# Reading a minibinder interface on an HDOD domain protein

The target is an HDOD domain protein from Gammaproteobacteria: MSWFKRSGKKDSAPPSAAPQADASPAAPASAGNPVETTAGDLETLKSLAERKPPDALADLFLVMEEHLNELELEDIRALVATLRQPPPLVERLSSGLDDPEELREAILSSPTLSADVLRVVNSAAFALNSPISSIEHAVAYLGTTMVRGLVLQSAVGQVMAFETDVQKAAYMRIWRSSYVASAAAQAYARALNVEHPSVHATRALLVNIGDLALISARPELSVIYAPKTDLLGRVEAQQEEIMANSAVLSSLLVRQWSLPDDLCDSLRHSLTPLTWAPEGNERSADKQREDLVVYLACRIGDAVAYGGLKDVADFDLLAQESADFFYLPDYLRRLELGGLLQVMADRSHGRRVQQIIDTFGG

The starting design is a minibinder of 78 residues: MLSIDELIAKYDRIWAEYDEVNRGGPDDKELQDRLFDQLMEIRKALKDIRAALGSDPDNPDYRQLRRFFDLYDIAVKD

In silico complex, binder last:
């Protein structure tokens, strides 16, 4: 039913059905619930859905893993095969390390990881005036979502090397986008009252891991990730240079790392909202909603990291002229997700995303 | 004993000071540590209250605590 309200049990409801018609009168209203589409937004979504795609988007064939023959797959696997598996803690993050006390204890059990997390959090990228001297302070101030990102960034640094200034700039831009995307995905998932918002946050955090693998293996391709570039252009450049894209790389890498199948599936489809018209998209509606939450979150991350967005409340999806957003109005309309348009401006959902933007000093 | 509302309001006030010390205020390690300890004490109290309530999504206090933990990105077992 009516996802309009959630079913509410949820933060917790399944295809359960019961709309707010069964809600207790004493329960707080869904004040600030951004899942409802305003009449003005619905009309705009319908208008934008009638446009034709620009030629650059219409002409792009999105390469998926199944489009590659065995030799091409071997070439792509070779790009990621030199990367060692990350420490076992990264595997635990994606498959069962949900308890913040278990997260803290796992970090503290590795002196190298603890030192790396604290070093990154106290780096100039986080713009802190008072150094954070313990993992407990880091978790309390930054939250579990950001600390998971710091663990992943530390683990990637153990297996991927970024040595040139151009690589380092691209590396930092990609991570800034990923941290913001993870927070935005969690905010979107919470606004939709899904059961496990951290699953969506983890998916968004890892979308760009293939980009990191690419610039680590091919440092000269770091120029793809220059400021002011858009997603369509980066995907075009990737497909020209390696006959694949970052989604293929990300899904192969996380499979090589023995991470969960659901994560691999999400990463495989992370670019589908860019290029697949909604009418031709054969994934189930539930999968399309999950894909769209991750894709939108990544657009927020890119707006910050590539576009210089300073205030997340200023993000206006419907005003975007980039081809990156072309199919989104139709997806939002068909999937009944138009309420997501208001989430970043809503203080109860956007504040956490803004804190991460501010922490990065962006 | 403070109510859930009073504990959350206290947490919000102390968080604002903690954020200022960490991000924009003068470097003051003793204040930073004191504010951290106060925040953790309030978190523990709220987590204990949540544990005593159980996970009934129709309970207004459960929903209020869920919103609080979500707002500050505090992961708890469901």
């Amino acid at each position: 039913m009516s996802w309009f309200k959630r079913s509410g049990k949820k933060d917790s409801a399944p295809p359960s059905a019961a709309p707010q018609a069964d809600a207790s009168p004493a329960a707080p209203a869904s004040a600030g619930n951004p899942v409802e589409t305003t009449a003005g937004d619905l009309e705009t979504l319908k208008s934008l859905a009638e446009r034709k795609p620009p030629d650059a988007l219409a002409d792009l064939f999105l390469v998926m893993e199944e489009h590659l023959n065995e030799l091409e797959l071997e070439d792509i696997r070779a790009l990621v095969a030199t990367l060692r598996q990350p420490p076992p803690l990264v595997e635990r993050l994606s498959s069962g390390l949900d308890d913040p006390e278990e997260l803290r204890e796992a970090i503290l059990s590795s002196p190298t990881l603890s030192a790396d997390v604290l070093r990154v959090v106290n780096s100039a990228a986080f713009a802190l005036n008072s150094p954070i001297s313990s993992i407990e302070h880091a978790v309390a101030y930054l939250g579990t979502t950001m600390v998971r990102g710091l663990v992943l960034q530390s683990a990637v640094g153990q297996v991927m090397a970024f040595e040139t200034d151009v690589q380092k700039a691209a590396y930092m831009r990609i991570w800034r986008s990923s941290y913001v995307a993870s927070a935005a995905a969690q905010a979107y998932a919470r606004a939709l009252n899904v059961e496990h918002p951290s699953v969506h946050a983890t998916r968004a955090l890892l979308v760009n891991i293939g980009d990191l693998a690419l610039i680590s293996a091919r440092p000269e391709l770091s120029v793809i990730y220059a400021p002011k570039t858009d997603l369509l252009g980066r995907v075009e450049a990737q497909q020209e240079e390696i006959m694949a894209n970052s989604a293929v790389l990300s899904s192969l890498l996380v499979r090589q790392w023995s991470l969960p199948d659901d994560l691999c599936d999400s990463l495989r489809h992370s670019l589908t909202p860019l290029t697949w018209a909604p009418e031709g998209n054969e994934r189930s509606a539930d999968k399309q909603r999950e894909d769209l939450v991750v894709y939108l979150a990544c657009r927020i991350g890119d707006a910050v990291a590539y576009g210089g967005l300073k205030d997340v409340a200023d993000f206006d999806l419907l005003a975007q002229e980039s081809a990156d957003f072309f199919y989104l109005p139709d997806y939002l309309r068909r999937l009944e997700l138009g309420g997501l348009l208001q989430v970043m401006a809503d203080r109860s959902h956007g504040r956490r995303v803004q804190q991460i933007i501010d922490t990065f000093g962006g | 004993m403070l109510s859930i509302d009073e504990l959350i309001a206290k947490y919000d006030r102390i968080w604002a000071e903690y954020d200022e010390v960490n991000r924009g205020g003068p470097d003051d390690k003793e204040l930073q540590d004191r504010l951290f300890d106060q925040l953790m004490e309030i978190r523990k109290a709220l987590k204990d209250i949540r544990a005593a309530l159980g996970s009934d999504p129709d309970n207004p206090d459960y929903r209020q605590l869920r919103r609080f933990f979500d707002l500050y990105d505090i992961a708890v077992k469901d």

At the outset, the binder's first two helices lie against the target's His137, Ala140 and Tyr141 and reach the loop containing Asn129 and Ser130. The binder's third helix and tail meet the target's Arg190, Thr144, Thr145 and Pro100.

Every structure and binding effect here comes from a computer prediction, not a measurement. Each mutant is made from the incumbent, the best design so far, and compared with it.

## 1. Position 15

The binder's Trp15, in the first helix, rests against the target's Ala140 and Tyr141. What happens if we change tryptophan 15 to phenylalanine?

Result: Predicted affinity is higher, and this mutant becomes the incumbent. Phe15 keeps Tyr141 but leaves Ala140, while the binder's Tyr18 settles against the target's His137. The smaller ring may let the helix seat more comfortably.

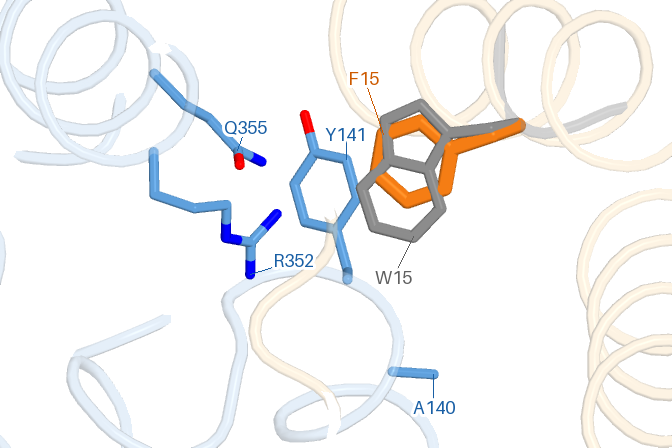
Tryptophan 15 to phenylalanine near Ala140 and Tyr141, with the old side chain gray, the new one orange and target residues blue. In every panel, a dashed line is a polar contact in that particular model; the text follows the consensus of the predictions, so the two can differ.

## 2. Position 47

In the binder's second helix, Lys47 only grazes the target's Pro100. Does changing lysine 47 to glutamine matter?

Result: The mutation is predicted to be harmless, but no gain, so the incumbent stays. Gln47 has no lasting target contact, and the binder's Arg23 loses a hydrogen bond to the target's Tyr141. The lysine probably contributes little.

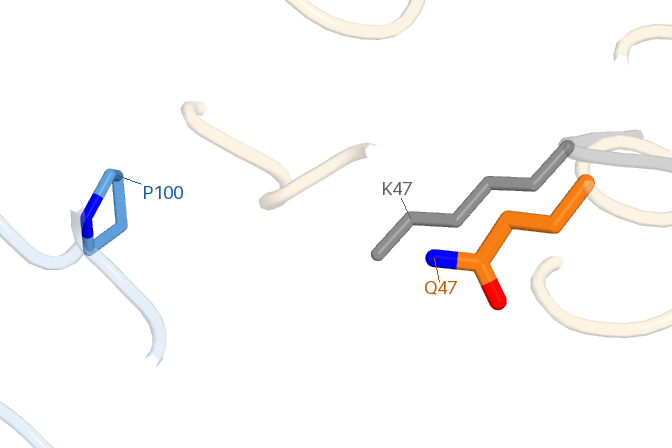
Lysine 47 to glutamine, beside the target's Pro100.

## 3. Positions 5 and 19

In the binder's first helix, Asp5 has no steady partner, while Asp19 touches and hydrogen-bonds to the target's Tyr141. What follows from aspartate 5 to tyrosine together with aspartate 19 to phenylalanine?

Result: The predicted effect is negative, and the pair is dropped. The mutant cannot be placed reliably on the target. Phenylalanine cannot make aspartate's hydrogen bond, a plausible cost, though either mutation could be responsible.

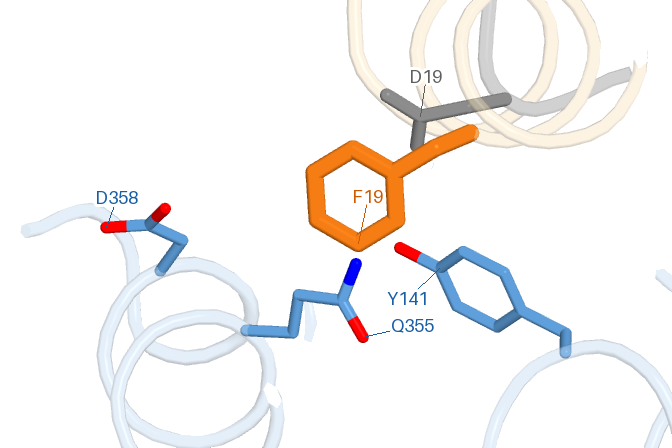
Aspartate 19 to phenylalanine, with the target's Tyr141, Gln355 and Asp358.

## 4. Position 77

Lys77, in the binder's tail, forms a salt bridge with the target's Asp99. What do you expect from lysine 77 to tyrosine?

Result: Predicted affinity is about the same, and the lysine stays. Tyr77 hydrogen-bonds to Asp99, while the binder's Arg66 loses its bond to the target's Asn193. A neutral donor seems able to stand in for the charge.

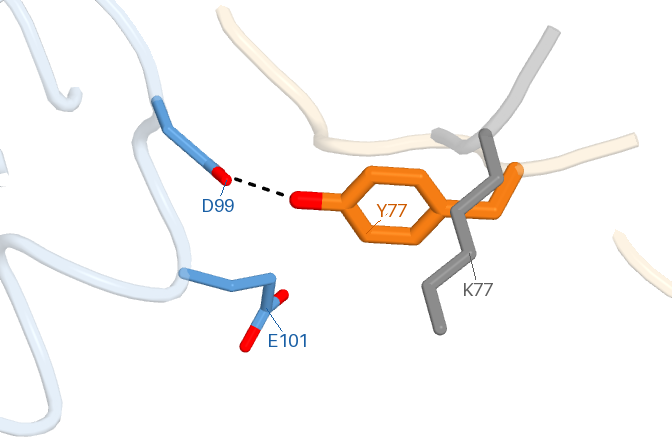
Lysine 77 to tyrosine, near the target's Asp99 and Glu101.

## 5. Positions 23 and 71

The binder's Arg23, in the first helix, hydrogen-bonds to the target's Tyr141 and Thr359, and through its backbone to Asn129. Its Leu71, in the third helix, leans on the target's Arg351. How does arginine 23 to tyrosine fare alongside leucine 71 to valine?

Result: The pair is predicted to destabilize the complex greatly and is discarded. No dependable binding position emerges. Losing arginine's flexible polar reach could matter, as could shortening the leucine, but we cannot separate the two.

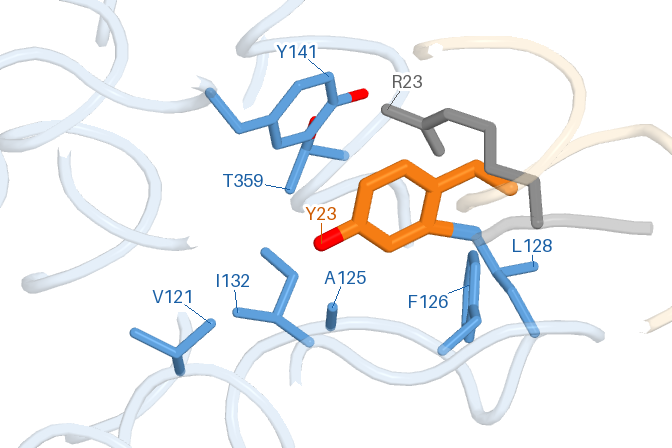
Arginine 23 to tyrosine, among the target's Leu128, Ile132, Tyr141 and Thr359.

## 6. Position 2

Leu2, at the binder's amino terminus, makes no regular contact with the target. Will leucine 2 to glutamate register?

Result: The predicted effect is neutral, and the incumbent stands. Glu2 also finds no partner, which probably explains the indifference. As the binder shifts, its backbone hydrogen bond to the target's Asn129 passes from Arg23 to Gly25.

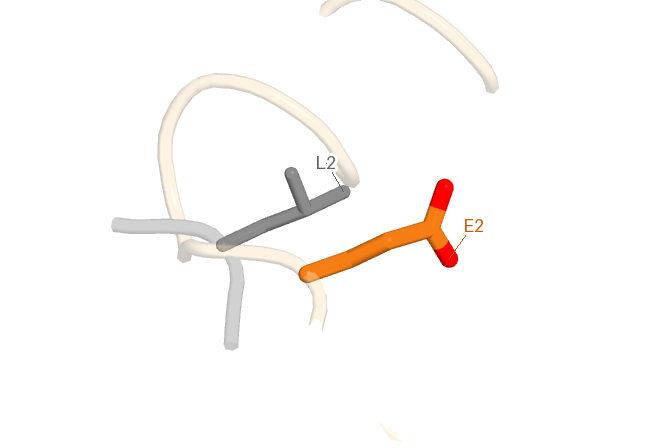
Leucine 2 to glutamate, with no target residue near enough to draw.

## 7. Position 18

Tyr18, in the binder's first helix, hydrogen-bonds to the target's His137 and lies against both His137 and Tyr141. What about tyrosine 18 to tryptophan?

Result: Predicted affinity is lower, so tyrosine is retained. The mutant's placement is too uncertain to read contacts from. Tryptophan is bulkier and lacks the hydroxyl, so it may fit this spot poorly in both shape and hydrogen bonding.

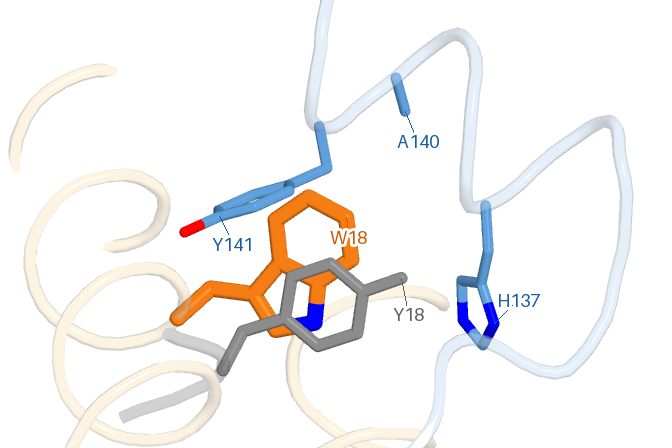
Tyrosine 18 to tryptophan, with the target's His137, Ala140 and Tyr141.

## 8. Position 22

Near the end of the binder's first helix, Asn22 touches the target's Tyr141 and makes backbone-to-backbone hydrogen bonds with Asn129 and Ser130. What does asparagine 22 to phenylalanine do?

Result: Predicted affinity is much higher, giving us a new incumbent. Phe22 keeps those contacts and adds the target's Pro131 and Ile132. The ring probably fills a hydrophobic nook that a small amide covers poorly. The binder also shifts: its Tyr18 reaches the target's Ala140, and its Gly25 and Asp27 backbones bond to Ser130, although its Lys29 and Gln32 let go of Ser133 and His137, respectively.

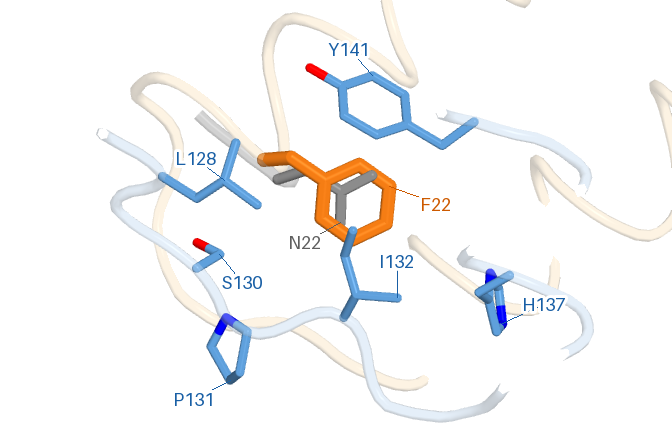
Asparagine 22 to phenylalanine, among the target's Ser130, Pro131, Ile132 and Tyr141.

## 9. Positions 33 and 59

The binder's Asp33, in the second helix, hydrogen-bonds to the target's His137, while its loop residue Asn59 has no consistent partner. Where do aspartate 33 to phenylalanine and asparagine 59 to serine take us?

Result: Together they are predicted to be harmful, and neither is kept. Phe33 lies against the target's Ser133 and His137 without the hydrogen bond, and Ser59 remains unengaged. The binder's Gln32 gains contacts there, but its Tyr18 no longer nestles against His137. That histidine may prefer a polar partner at 33, though neither mutation is tested alone.

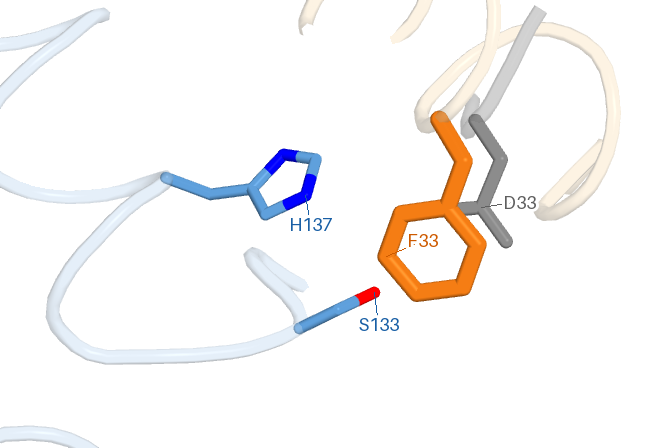
Aspartate 33 to phenylalanine, beside the target's Ser133 and His137.

## 10. Positions 22 and 23

The binder's Phe22 sits against the target's Pro131, Ile132 and Tyr141. Next door, its Arg23 now engages the target's Asp358 and, by backbone, Asn129. What if we combine phenylalanine 22 to isoleucine with arginine 23 to valine?

Result: The predicted effect is strongly negative, and the incumbent holds. Ile22 trades Pro131 for the target's Leu128, and Val23 makes only backbone bonds to Asn129. The binder's Tyr18 also loses its snug fit with the target's His137 and Ala140. Losing the ring, the arginine's reach or both could explain this.

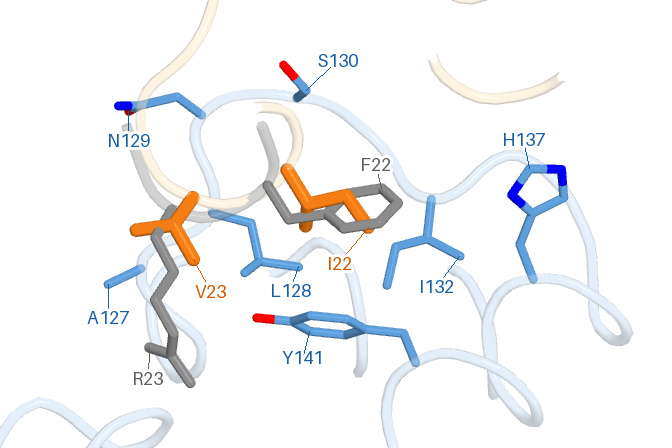
Phenylalanine 22 to isoleucine and arginine 23 to valine, near the target's Leu128, Asn129, Ile132 and Tyr141.

## 11. Positions 22 and 41

Again we start from the binder's Phe22 against the target's Pro131, Ile132 and Tyr141. The binder's Glu41, in the second helix, has no steady contact. How does phenylalanine 22 to leucine with glutamate 41 to tryptophan compare?

Result: Predicted affinity is much lower, and the mutant is set aside. Leu22 keeps Ile132 and Tyr141 but misses Pro131, while Trp41 finds no partner. Both aliphatic replacements thus lose the proline, suggesting that the ring's shape matters, although each comes with a second mutation.

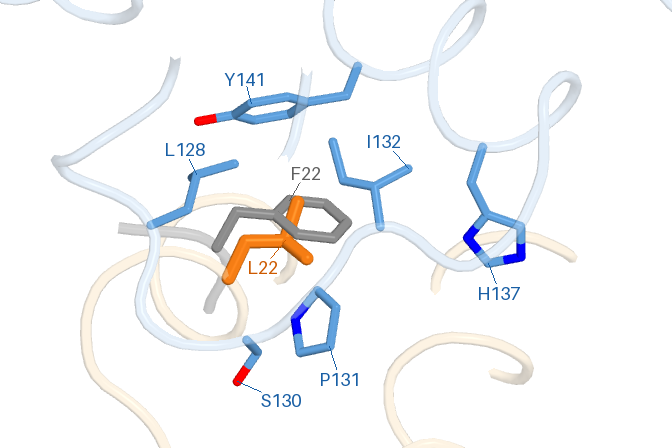
Phenylalanine 22 to leucine, with the target's Pro131, Ile132 and Tyr141.

## 12. Position 32

Gln32, in the binder's second helix, hydrogen-bonds to the backbone of the target's Pro131. Does glutamine 32 to lysine change anything?

Result: The complex is predicted to be about as stable as before, and glutamine stays. Lys32 keeps that bond and adds another to the target's Ser130, but the binder's Val21, Gly25 and Asp27 lose their backbone bonds to that serine. Gains and losses may roughly cancel.

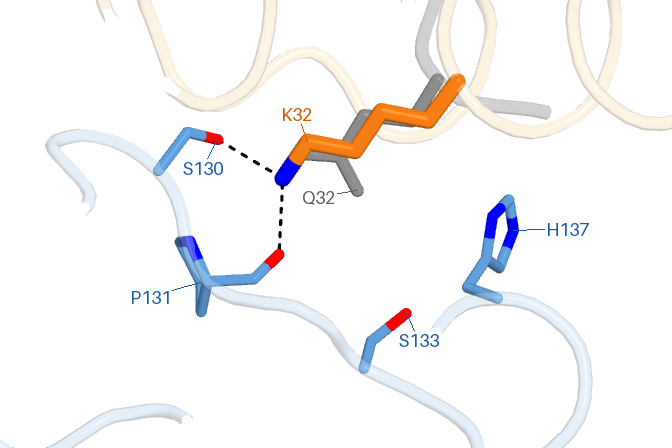
Glutamine 32 to lysine, near the target's Ser130 and Pro131.

## 13. Positions 67 and 70

In the binder's third helix, Arg67 just brushes the target's Ala31, and Asp70 holds the target's Arg190 by a salt bridge and a backbone hydrogen bond. What comes of arginine 67 to tryptophan plus aspartate 70 to serine?

Result: The pair is predicted to stabilize the complex, and both mutations enter the incumbent. Trp67 lies against the target's Ala31, Arg190 and Ser348, while Ser70 touches Arg190 without those polar bonds. The binder's Leu71 also reaches Arg190, and its Asp12 gains a salt bridge to the target's Arg351. Broader packing around Arg190 may outweigh the lost charge pair, but the credit cannot be divided.

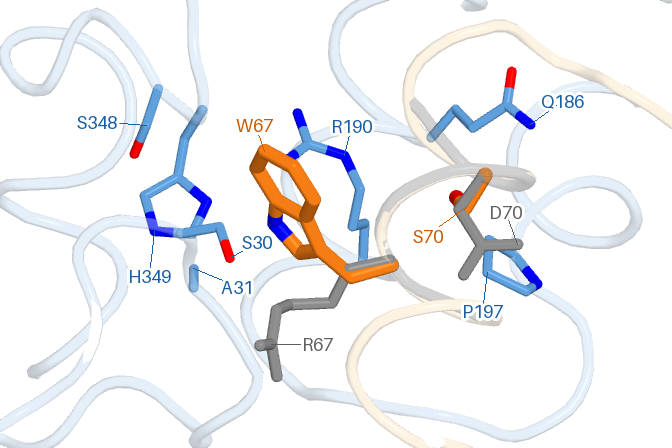
Arginine 67 to tryptophan and aspartate 70 to serine, with the target's Ala31, Arg190 and Ser348.

## 14. Position 15

The binder's Phe15 now rests against the target's Tyr141 and Gln355. What would you predict for phenylalanine 15 to histidine?

Result: The mutation is predicted to be very harmful and is not kept. His15 only skims the target's Ala140, Tyr141 and Gln355. Its smaller, polar ring probably cannot supply the same hydrophobic contact.

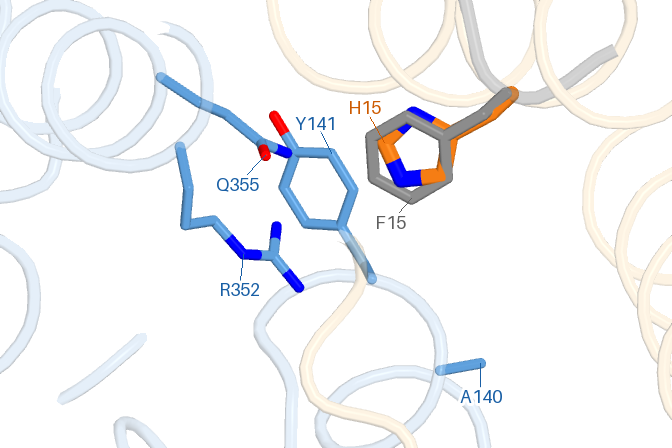
Phenylalanine 15 to histidine, near the target's Ala140, Tyr141 and Gln355.

## 15. Position 15

With the binder's Phe15 still against the target's Tyr141 and Gln355, how does phenylalanine 15 to methionine fare?

Result: Predicted affinity is lower, though the drop is smaller than with histidine, and phenylalanine stays. Met15 keeps Tyr141 but loses Gln355. Taken with tryptophan and histidine, this suggests that the position suits a flat, nonpolar ring of moderate size.

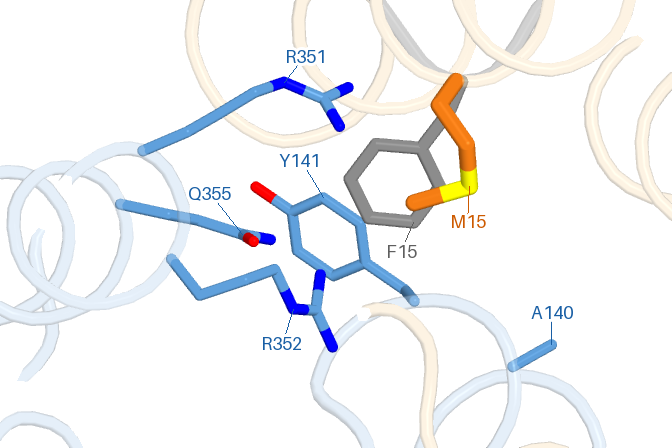
Phenylalanine 15 to methionine, near the target's Tyr141 and Gln355.

## 16. Positions 71 and 75

The binder's Leu71 sits among the target's Arg190, Arg351 and Arg352, and its tail residue Ala75 touches the target's Asp98, Asp99 and Pro100. What is the effect of leucine 71 to tyrosine with alanine 75 to glycine?

Result: The predicted effect is negative, leaving the incumbent in place. Tyr71 gains the target's Ser348 and a hydrogen bond to Arg351 but loses Arg352, and Gly75 scarcely reaches its neighbors. The binder's Phe15 and Tyr72 also part from the target's Gln355 and Arg352, respectively. The larger ring, the missing methyl group or both may be to blame.

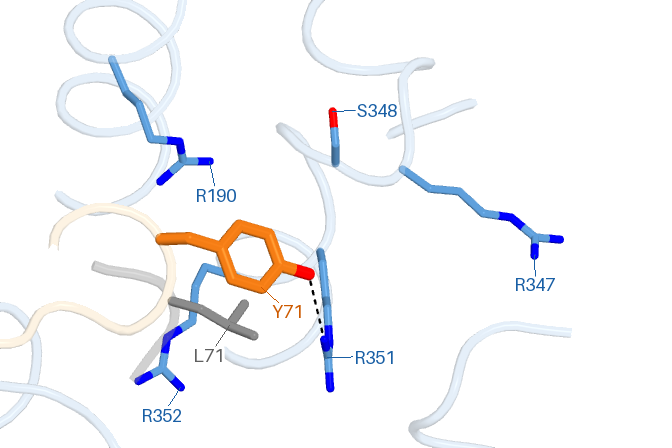
Leucine 71 to tyrosine, among the target's Arg190, Ser348, Arg351 and Arg352.

## What this target wants

The best design overall is mutant 13: MLSIDELIAKYDRIFAEYDEVFRGGPDDKELQDRLFDQLMEIRKALKDIRAALGSDPDNPDYRQLRWFFSLYDIAVKD

It carries tryptophan 15 to phenylalanine, asparagine 22 to phenylalanine, arginine 67 to tryptophan and aspartate 70 to serine. Its predicted affinity is far higher than the starting design's, and its interface is modelled with confidence.

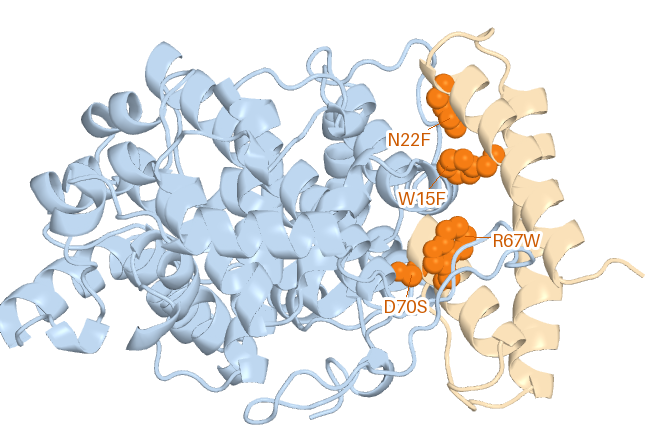
The final complex, with the target pale blue, the binder pale orange and side chains that differ from the start as orange spheres.

The predictions favor an aromatic cluster around the target's Tyr141. It comprises the binder's Phe15, Tyr18, whose hydroxyl can bond to the target's His137, and Phe22, which also covers the target's Pro131 and Ile132. Around the target's Arg190, they favor the binder's Trp67 and Ser70 as a pair, with Leu71 alongside.

The binder's Asp19, Arg23, Asp33 and Ala75 look worth keeping, though each is changed only in a double mutant. Its Phe36 and Asp73 also engage the target but go untested, while positions 2, 32, 47 and 77 tolerate the replacements tried.

The predictions argue against tryptophan, histidine or methionine at binder position 15, tryptophan at 18 and, less directly, aliphatic side chains at 22. Adding a ring is no general recipe here: the modelled gains come where its size and shape appear to match the target's surface.